# Nanobody mutations against an Asticcacaulis dehydratase

The target is the dihydroxy-acid/6-phosphogluconate dehydratase C-terminal domain-containing protein from Asticcacaulis.

Target sequence: MTQFTQIHCQTATTASAGFAILHGSLAPEGCVVKLDGFTVDVFDGPARVFGSTRDALDGIARGRIRACDIVIIRQDGSEITAAGLQSVADALEDADIERVTVLTDARTTGSESGAIIGQVAPGAQARGPIAYVNDDDIIHIDIAARRIDVFADIDLRRATKAQKPGKITFGAGALEKYARMVTSVTNDGLL

Starting nanobody, numbered sequentially: QVQLVESGGGLVQPGGSLRLSCAASGFDIYFSRMYWVRQAPGKGPEWLSHMSMNGKNKKYTDSVKGRFTISRDNAKNTLYLQMNSLKPDDTAVYYCVAKDYLSGGEEYWGQGTQVTVSS

Folding the sequences together gives this model.
Amino acid sequence: MTQFTQIHCQTATTASAGFAILHGSLAPEGCVVKLDGFTVDVFDGPARVFGSTRDALDGIARGRIRACDIVIIRQDGSEITAAGLQSVADALEDADIERVTVLTDARTTGSESGAIIGQVAPGAQARGPIAYVNDDDIIHIDIAARRIDVFADIDLRRATKAQKPGKITFGAGALEKYARMVTSVTNDGLL
Amino acid sequence: QVQLVESGGGLVQPGGSLRLSCAASGFDIYFSRMYWVRQAPGKGPEWLSHMSMNGKNKKYTDSVKGRFTISRDNAKNTLYLQMNSLKPDDTAVYYCVAKDYLSGGEEYWGQGTQVTVSS
Repeated sequence: MTQFTQIHCQTATTASAGFAILHGSLAPEGCVVKLDGFTVDVFDGPARVFGSTRDALDGIARGRIRACDIVIIRQDGSEITAAGLQSVADALEDADIERVTVLTDARTTGSESGAIIGQVAPGAQARGPIAYVNDDDIIHIDIAARRIDVFADIDLRRATKAQKPGKITFGAGALEKYARMVTSVTNDGLL
Repeated sequence: QVQLVESGGGLVQPGGSLRLSCAASGFDIYFSRMYWVRQAPGKGPEWLSHMSMNGKNKKYTDSVKGRFTISRDNAKNTLYLQMNSLKPDDTAVYYCVAKDYLSGGEEYWGQGTQVTVSS
């Protein structure tokens, strides 16, 4: 039963100033919340997972991101910049997609505006829990209790994924190699 | 190089219609918030309309609401403004503007196209 998804996309309360550090199954070594970006202290949402800010922007344009979603942008080899994170937050606000949280393992500067949770540790490159979050996993955030949790068996996924790398099936092995190479090239637009 | 080029302006009688086009090059309007702005002689710029990146949030200033329609064709990388029931007060240079989220929120302006509404 996913009863946690039913209740926590809510009306605003007065925002607080400052920062908080949250811990939990999604961020065992912590993450950073800038409090003024959040008007609701406790909420749930389904994950929408992206490997770059470009992919997150594409997700906005394609209608993959809805109100109350938790947009996860994790460093799967791509650099995530503060300007890119800000652009995603701005595009969400501009599209009037309410109550979306942007959650990332990338460093934040503290100058970002919007509902951004940064520096989730351990990060995806360190095989932290964020690396194993899938679309539709429920993320629970309780800022008052300083908690951030994912309702998924991360340990099982880590064990399974290590034994069965690369599930992309294109019908032929050559297409799979090509898809991997194309994905790498599109993420290397710097240089 | 980034460029926005407006077209479709001209002279039209009151009550007439025009369709403005704004062709973008050097960036992809798919990732952009798009705007129309006009400037009448001797006046400051007036923000007329904008459309969110996903195309679902469209806003209009009161003076054009119901008469003007913003739209885009991402495949042609082109923004449009359909202008109906034109009035002499609509006489202005019309500018296309883009805020490109992929470039970190860079704002690009076209050179403008003249619209003149006159008997």

Every structure and every effect on binding described here comes from computation rather than experiment.

## Step 1: Y30→N, Y101→L

The binder's Y30 (CDR1) hydrogen-bonds to target D58 and rests against A61. Its Y101 (CDR3) lies against target L57, S87, D90 and A91, hydrogen-bonding to D94 and, through backbone, S87. How do these mutations affect the predicted favourability of binding?

Result: It falls sharply. No reliable complex emerges, so neither loss can be singled out. The starting design remains the parent sequence.

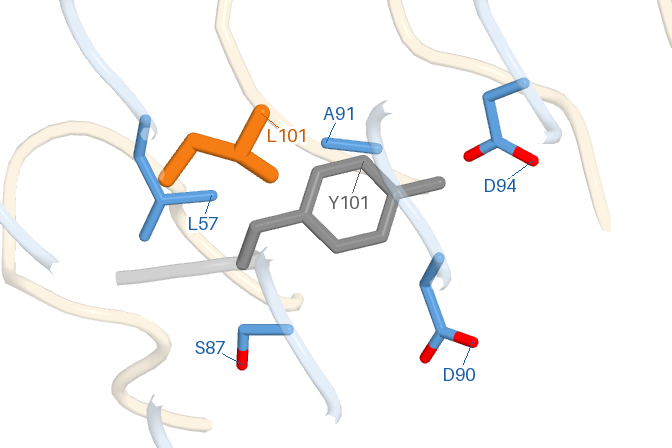
Y101→L beside target L57, S87 and D94, with the old side chain gray, the new orange and target residues blue. In every panel, a dashed line is a polar contact in that particular model; the text follows the consensus of the predictions, so the two can differ.

## Step 2: N54→S, Y101→A

Binder N54 (CDR2) only grazes target I60, A61 and A95, while Y101 reaches from target L57 to D94. Do these mutations leave predicted affinity intact?

Result: No, it drops steeply, again without a dependable model. Removing the well-connected ring is the likelier cause.

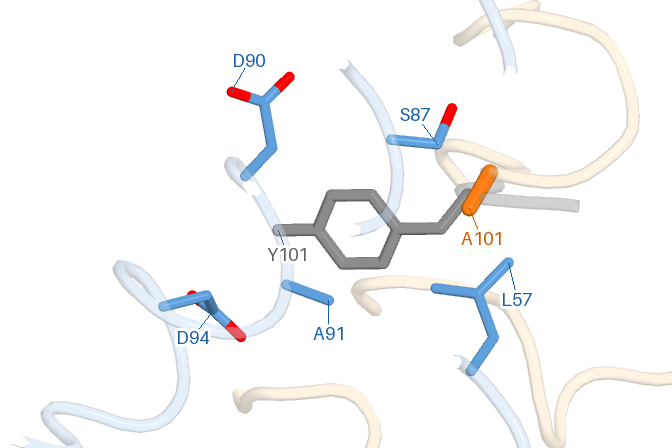
Y101→A near target L57, A91 and D94.

## Step 3: Y30→T, M53→L

Binder Y30 contacts target D58 and A61, and M53 (CDR2) covers target L57, I60 and A61. With these mutations, does predicted binding go down?

Result: No, it holds about steady, and the parent sequence stays. Threonine loses the D58 hydrogen bond. Leucine trades target L57 for A91 and D94, including a backbone hydrogen bond, which may compensate.

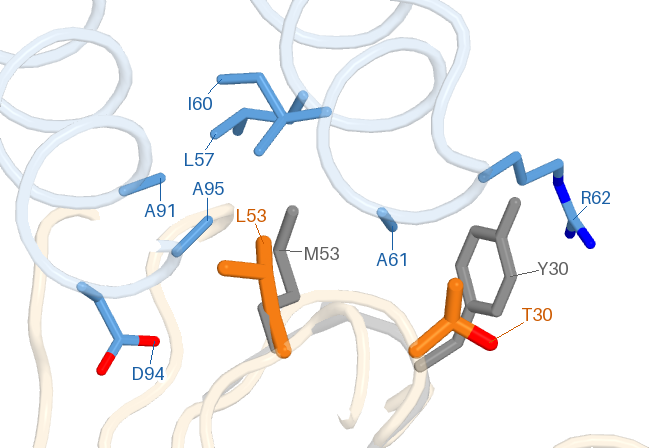
M53→L and Y30→T near target I60, A61 and D94.

## Step 4: F31→L, H50→D, S52→D

Binder F31 (CDR1) sits against target R54, L57 and D58. In CDR2, H50 brushes target D94 and S52 presses against it. Is this variant's predicted binding stronger or weaker?

Result: Much weaker. Leucine misses target D58, neither aspartate engages D94, and binder R33 loses its salt bridge there. Placing acids near an acid plausibly causes repulsion.

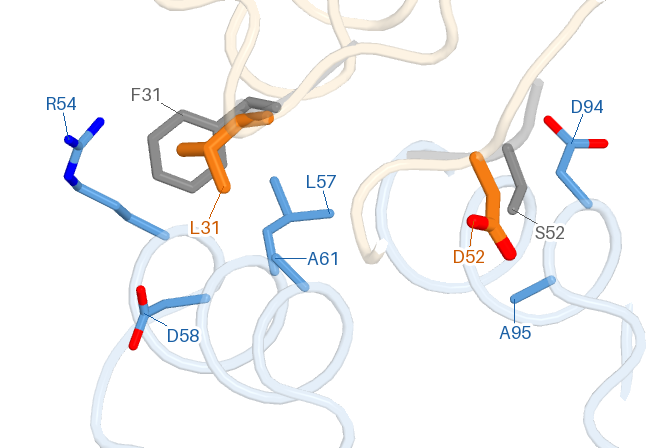
F31→L and S52→D near target R54, L57 and D94.

## Step 5: F31→Y, R33→N

Binder F31 touches target R54, L57 and D58, and R33 (CDR1) forms a salt bridge with target D94. What happens to the predicted favourability of binding?

Result: It goes down. Tyrosine keeps the ring's contacts, but neutral asparagine scarcely reaches D94. The lost charge may matter, although binder K99 picks up a salt bridge there.

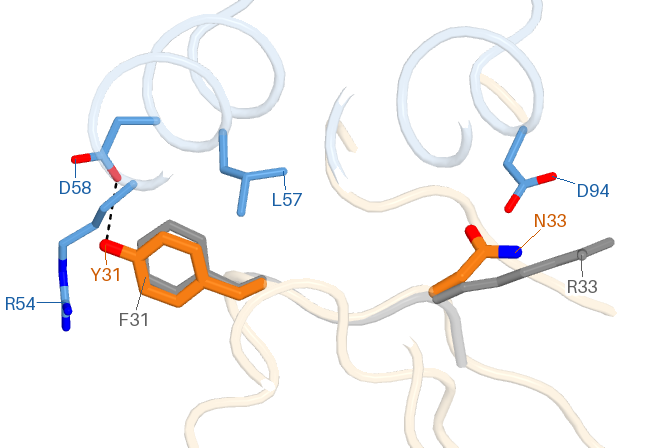
F31→Y and R33→N near target R54, D58 and D94.

## Step 6: S52→V, Y101→R, L102→Y

Binder S52 and Y101 both meet target D94, and L102 (CDR3) leans on target R54. Does predicted affinity survive these mutations?

Result: No, it drops greatly, and the binder cannot be placed reliably. Arginine may suit the nearby acids but not the nonpolar target L57 and A91, though the three effects cannot be separated.

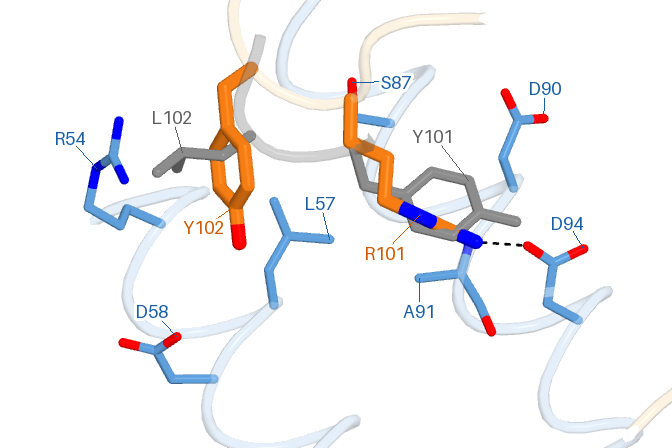
Y101→R and L102→Y near target R54, L57 and D94.

## Step 7: Y30→G, N57→T, Y101→F

Binder Y30 hydrogen-bonds to target D58, N57 (CDR2) to the backbone of target D94, and Y101 to D94 and S87. Do these mutations lower predicted binding?

Result: Yes, by a lot. Phenylalanine still lies against target L57, D90 and A91, but all those hydrogen bonds vanish. Ring packing alone seems insufficient to offset the combined losses.

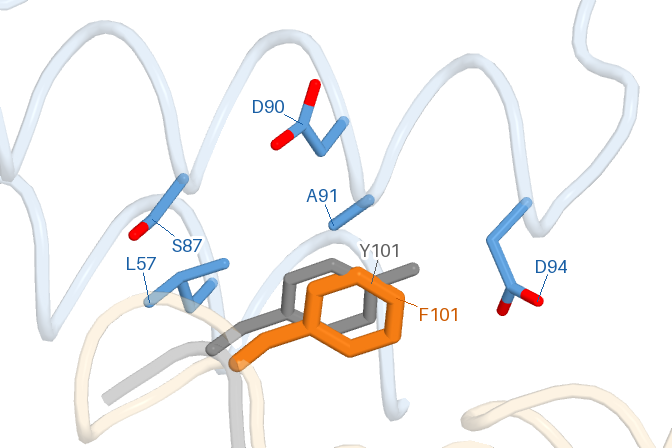
Y101→F near target L57, A91 and D94.

## Step 8: Y30→V, L102→A

Binder Y30 covers target D58 and A61, and L102 meets target R54. Is the expected binding stronger or weaker?

Result: Weaker. Both smaller side chains only skim the target. Shrinking position 30 is tolerated alongside M53→L in step 3, so the cost may lie in trimming L102 or in lacking that compensation.

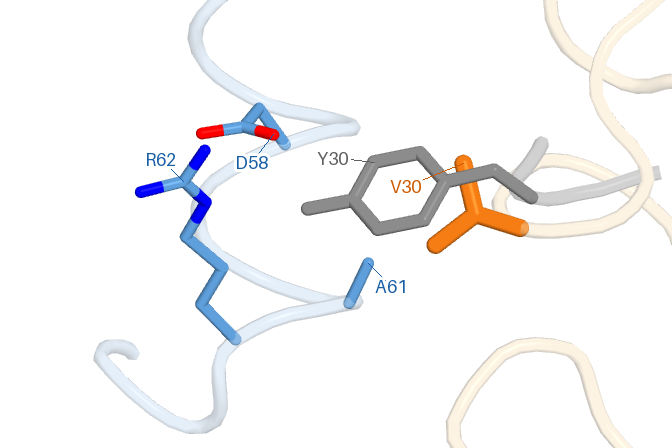
Y30→V near target D58, A61 and R62.

## Step 9: R33→K, G104→D

Binder R33 pairs with target D94, while G104 (CDR3) hardly touches target S87. How does the predicted favourability of binding respond?

Result: It goes up, and this variant becomes the parent sequence. Lysine keeps the salt bridge, binder K99 adds another, and the aspartate reaches target A83. Two positive partners for D94 may help, though neither mutation is tested alone.

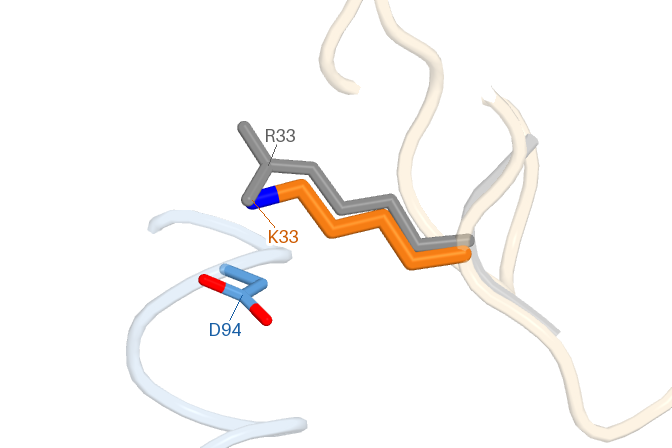
R33→K beside target D94.

## Step 10: M53→I, K56→R, E107→I

Binder M53 covers target L57, I60 and A61. Neither K56 (CDR2) nor E107 (CDR3) makes lasting contact. Is predicted affinity left intact?

Result: It actually increases, and all three mutations carry forward. Isoleucine 53 keeps the same nonpolar partners, arginine just brushes target G63, and position 107 stays clear. The contacts do not explain the gain.

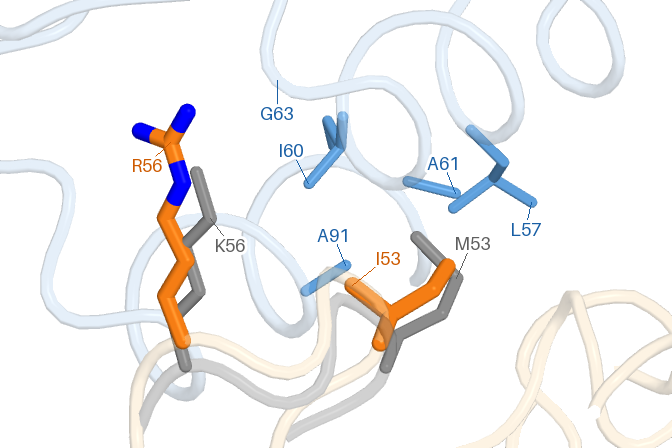
M53→I and K56→R near target I60, A61 and G63.

## Step 11: D28→E, Y30→H

Binder D28 (CDR1) has no persistent partner. Y30 now hydrogen-bonds to target D58 and R62 and rests on A61. With these mutations, does predicted binding go down?

Result: No, it goes up, and both join the parent sequence. Glutamate forms a salt bridge with target R54, probably helped by its extra length. Histidine keeps the D58 hydrogen bond and lies against target A61 and R62.

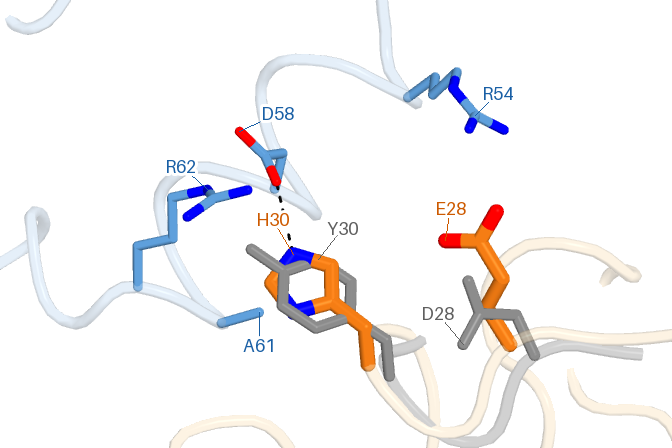
Y30→H and D28→E near target R54, D58 and R62.

## Step 12: D104→N, G105→F

In the parent sequence, CDR3's D104 only skims target A83, G84 and S87, and G105 skims S87. Is predicted binding stronger or weaker?

Result: Weaker. Asparagine remains peripheral, while phenylalanine gains contact with target Q86, S87 and D90. A greasy ring may suit that polar patch poorly, or the loop may need glycine's flexibility.

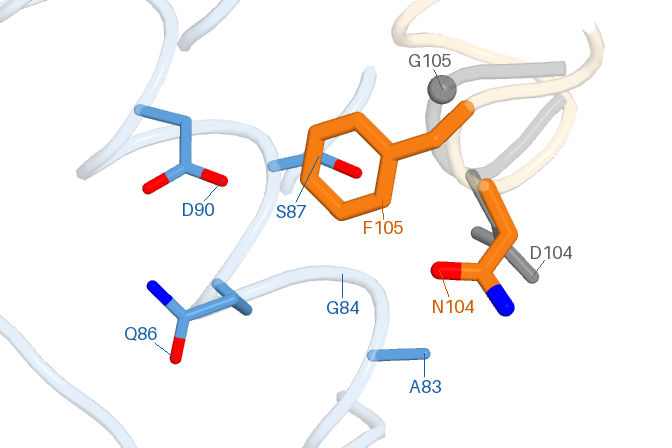
G105→F and D104→N near target Q86, S87 and D90.

## Step 13: F31→G, I53→L, Y101→F

Binder F31 spans target R54, L57 and D58, I53 touches target A61, and Y101 hydrogen-bonds to target S87 and D94. How is the predicted favourability of binding affected?

Result: It falls sharply. Glycine loses contact, and phenylalanine loses both hydrogen bonds. These losses probably outweigh leucine's added contacts with target I60, A91 and D94.

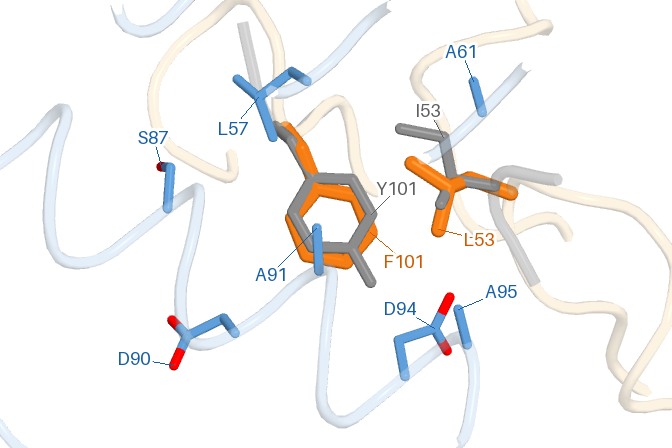
Y101→F and I53→L near target A61, A91 and D94.

## Step 14: F31→Y, R56→T, L102→W

Binder F31 and L102 both meet target R54, with F31 also on L57 and D58. Binder R56 grazes target G63. Does predicted affinity hold up?

Result: No, it drops. Tryptophan adds a backbone hydrogen bond to R54, but tyrosine shifts toward target D58 and A61. Binder H30 loses its hydrogen bond and K99 its salt bridge, suggesting that the larger rings disturb the fit.

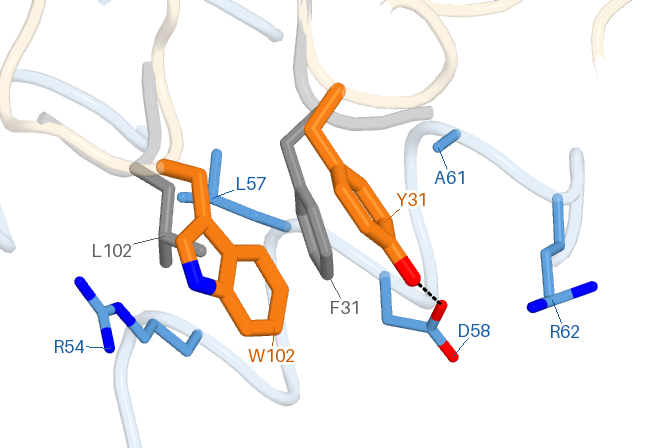
F31→Y and L102→W near target R54, D58 and A61.

## Step 15: H30→Q, N54→D, Y101→N

Binder H30 hydrogen-bonds to target D58, N54 touches target A61, and Y101 reaches from target L57 to D94. Do these mutations reduce predicted binding?

Result: Yes, heavily, leaving no trustworthy model. Asparagine is probably too small and polar to replace the tyrosine, although the other mutations may contribute.

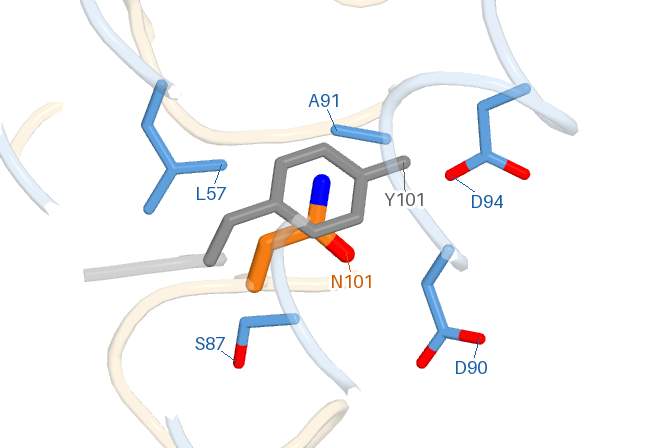
Y101→N near target L57, A91 and D94.

## Step 16: F31→W, R56→F, Y101→L

Binder F31 rests on target R54, L57 and D58, R56 grazes target G63, and Y101 hydrogen-bonds to target D94 and S87. Is predicted binding stronger or weaker?

Result: Much weaker. Positions 31 and 56 keep their partners, and leucine retains much of the tyrosine's packing. However, it no longer reaches D94, and binder K99 loses its salt bridge there. Those losses may outweigh new polar contacts from binder K33 and H50.

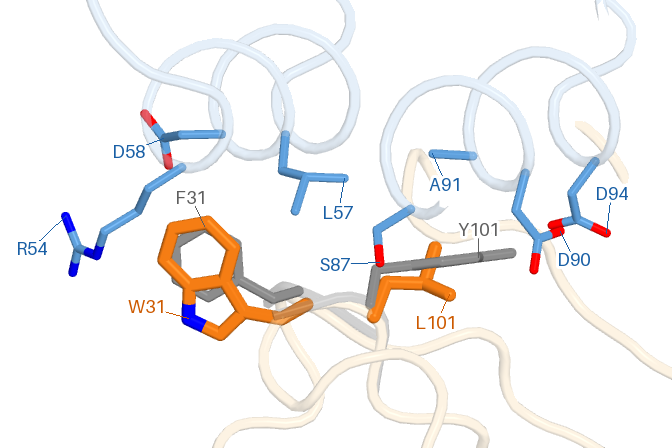
Y101→L and F31→W near target R54, L57 and D94.

## What the target wants

The best design comes from step 11 and is predicted to bind far better than the start, with a confidently modelled interface. It carries D28→E, Y30→H, R33→K, M53→I, K56→R, G104→D and E107→I.

Final sequence: QVQLVESGGGLVQPGGSLRLSCAASGFEIHFSKMYWVRQAPGKGPEWLSHMSINGRNKKYTDSVKGRFTISRDNAKNTLYLQMNSLKPDDTAVYYCVAKDYLSDGEIYWGQGTQVTVSS

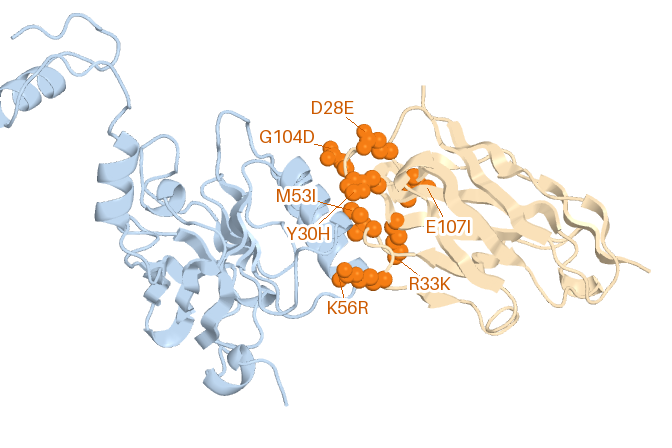
The final complex, with the target pale blue, the binder pale orange and side chains that differ from the start as orange spheres.

The predictions favour tyrosine at binder position 101, with its ring against target L57, D90 and A91 and a hydrogen bond to D94. Every variant replacing it fares far worse, though always with other mutations present. Around target D94, they also favour positive side chains at binder 33 and 99 and asparagine at 57.

Along the target's R54–R62 helix, they favour binder E28 for a salt bridge, H30 for a hydrogen bond, F31 and L102 for packing, and a nonpolar side chain at 53.

The predictions argue against mutation sets that put acids beside target D94, remove the charge at binder 33, resize binder 31 or 102, or add bulk at binder 105.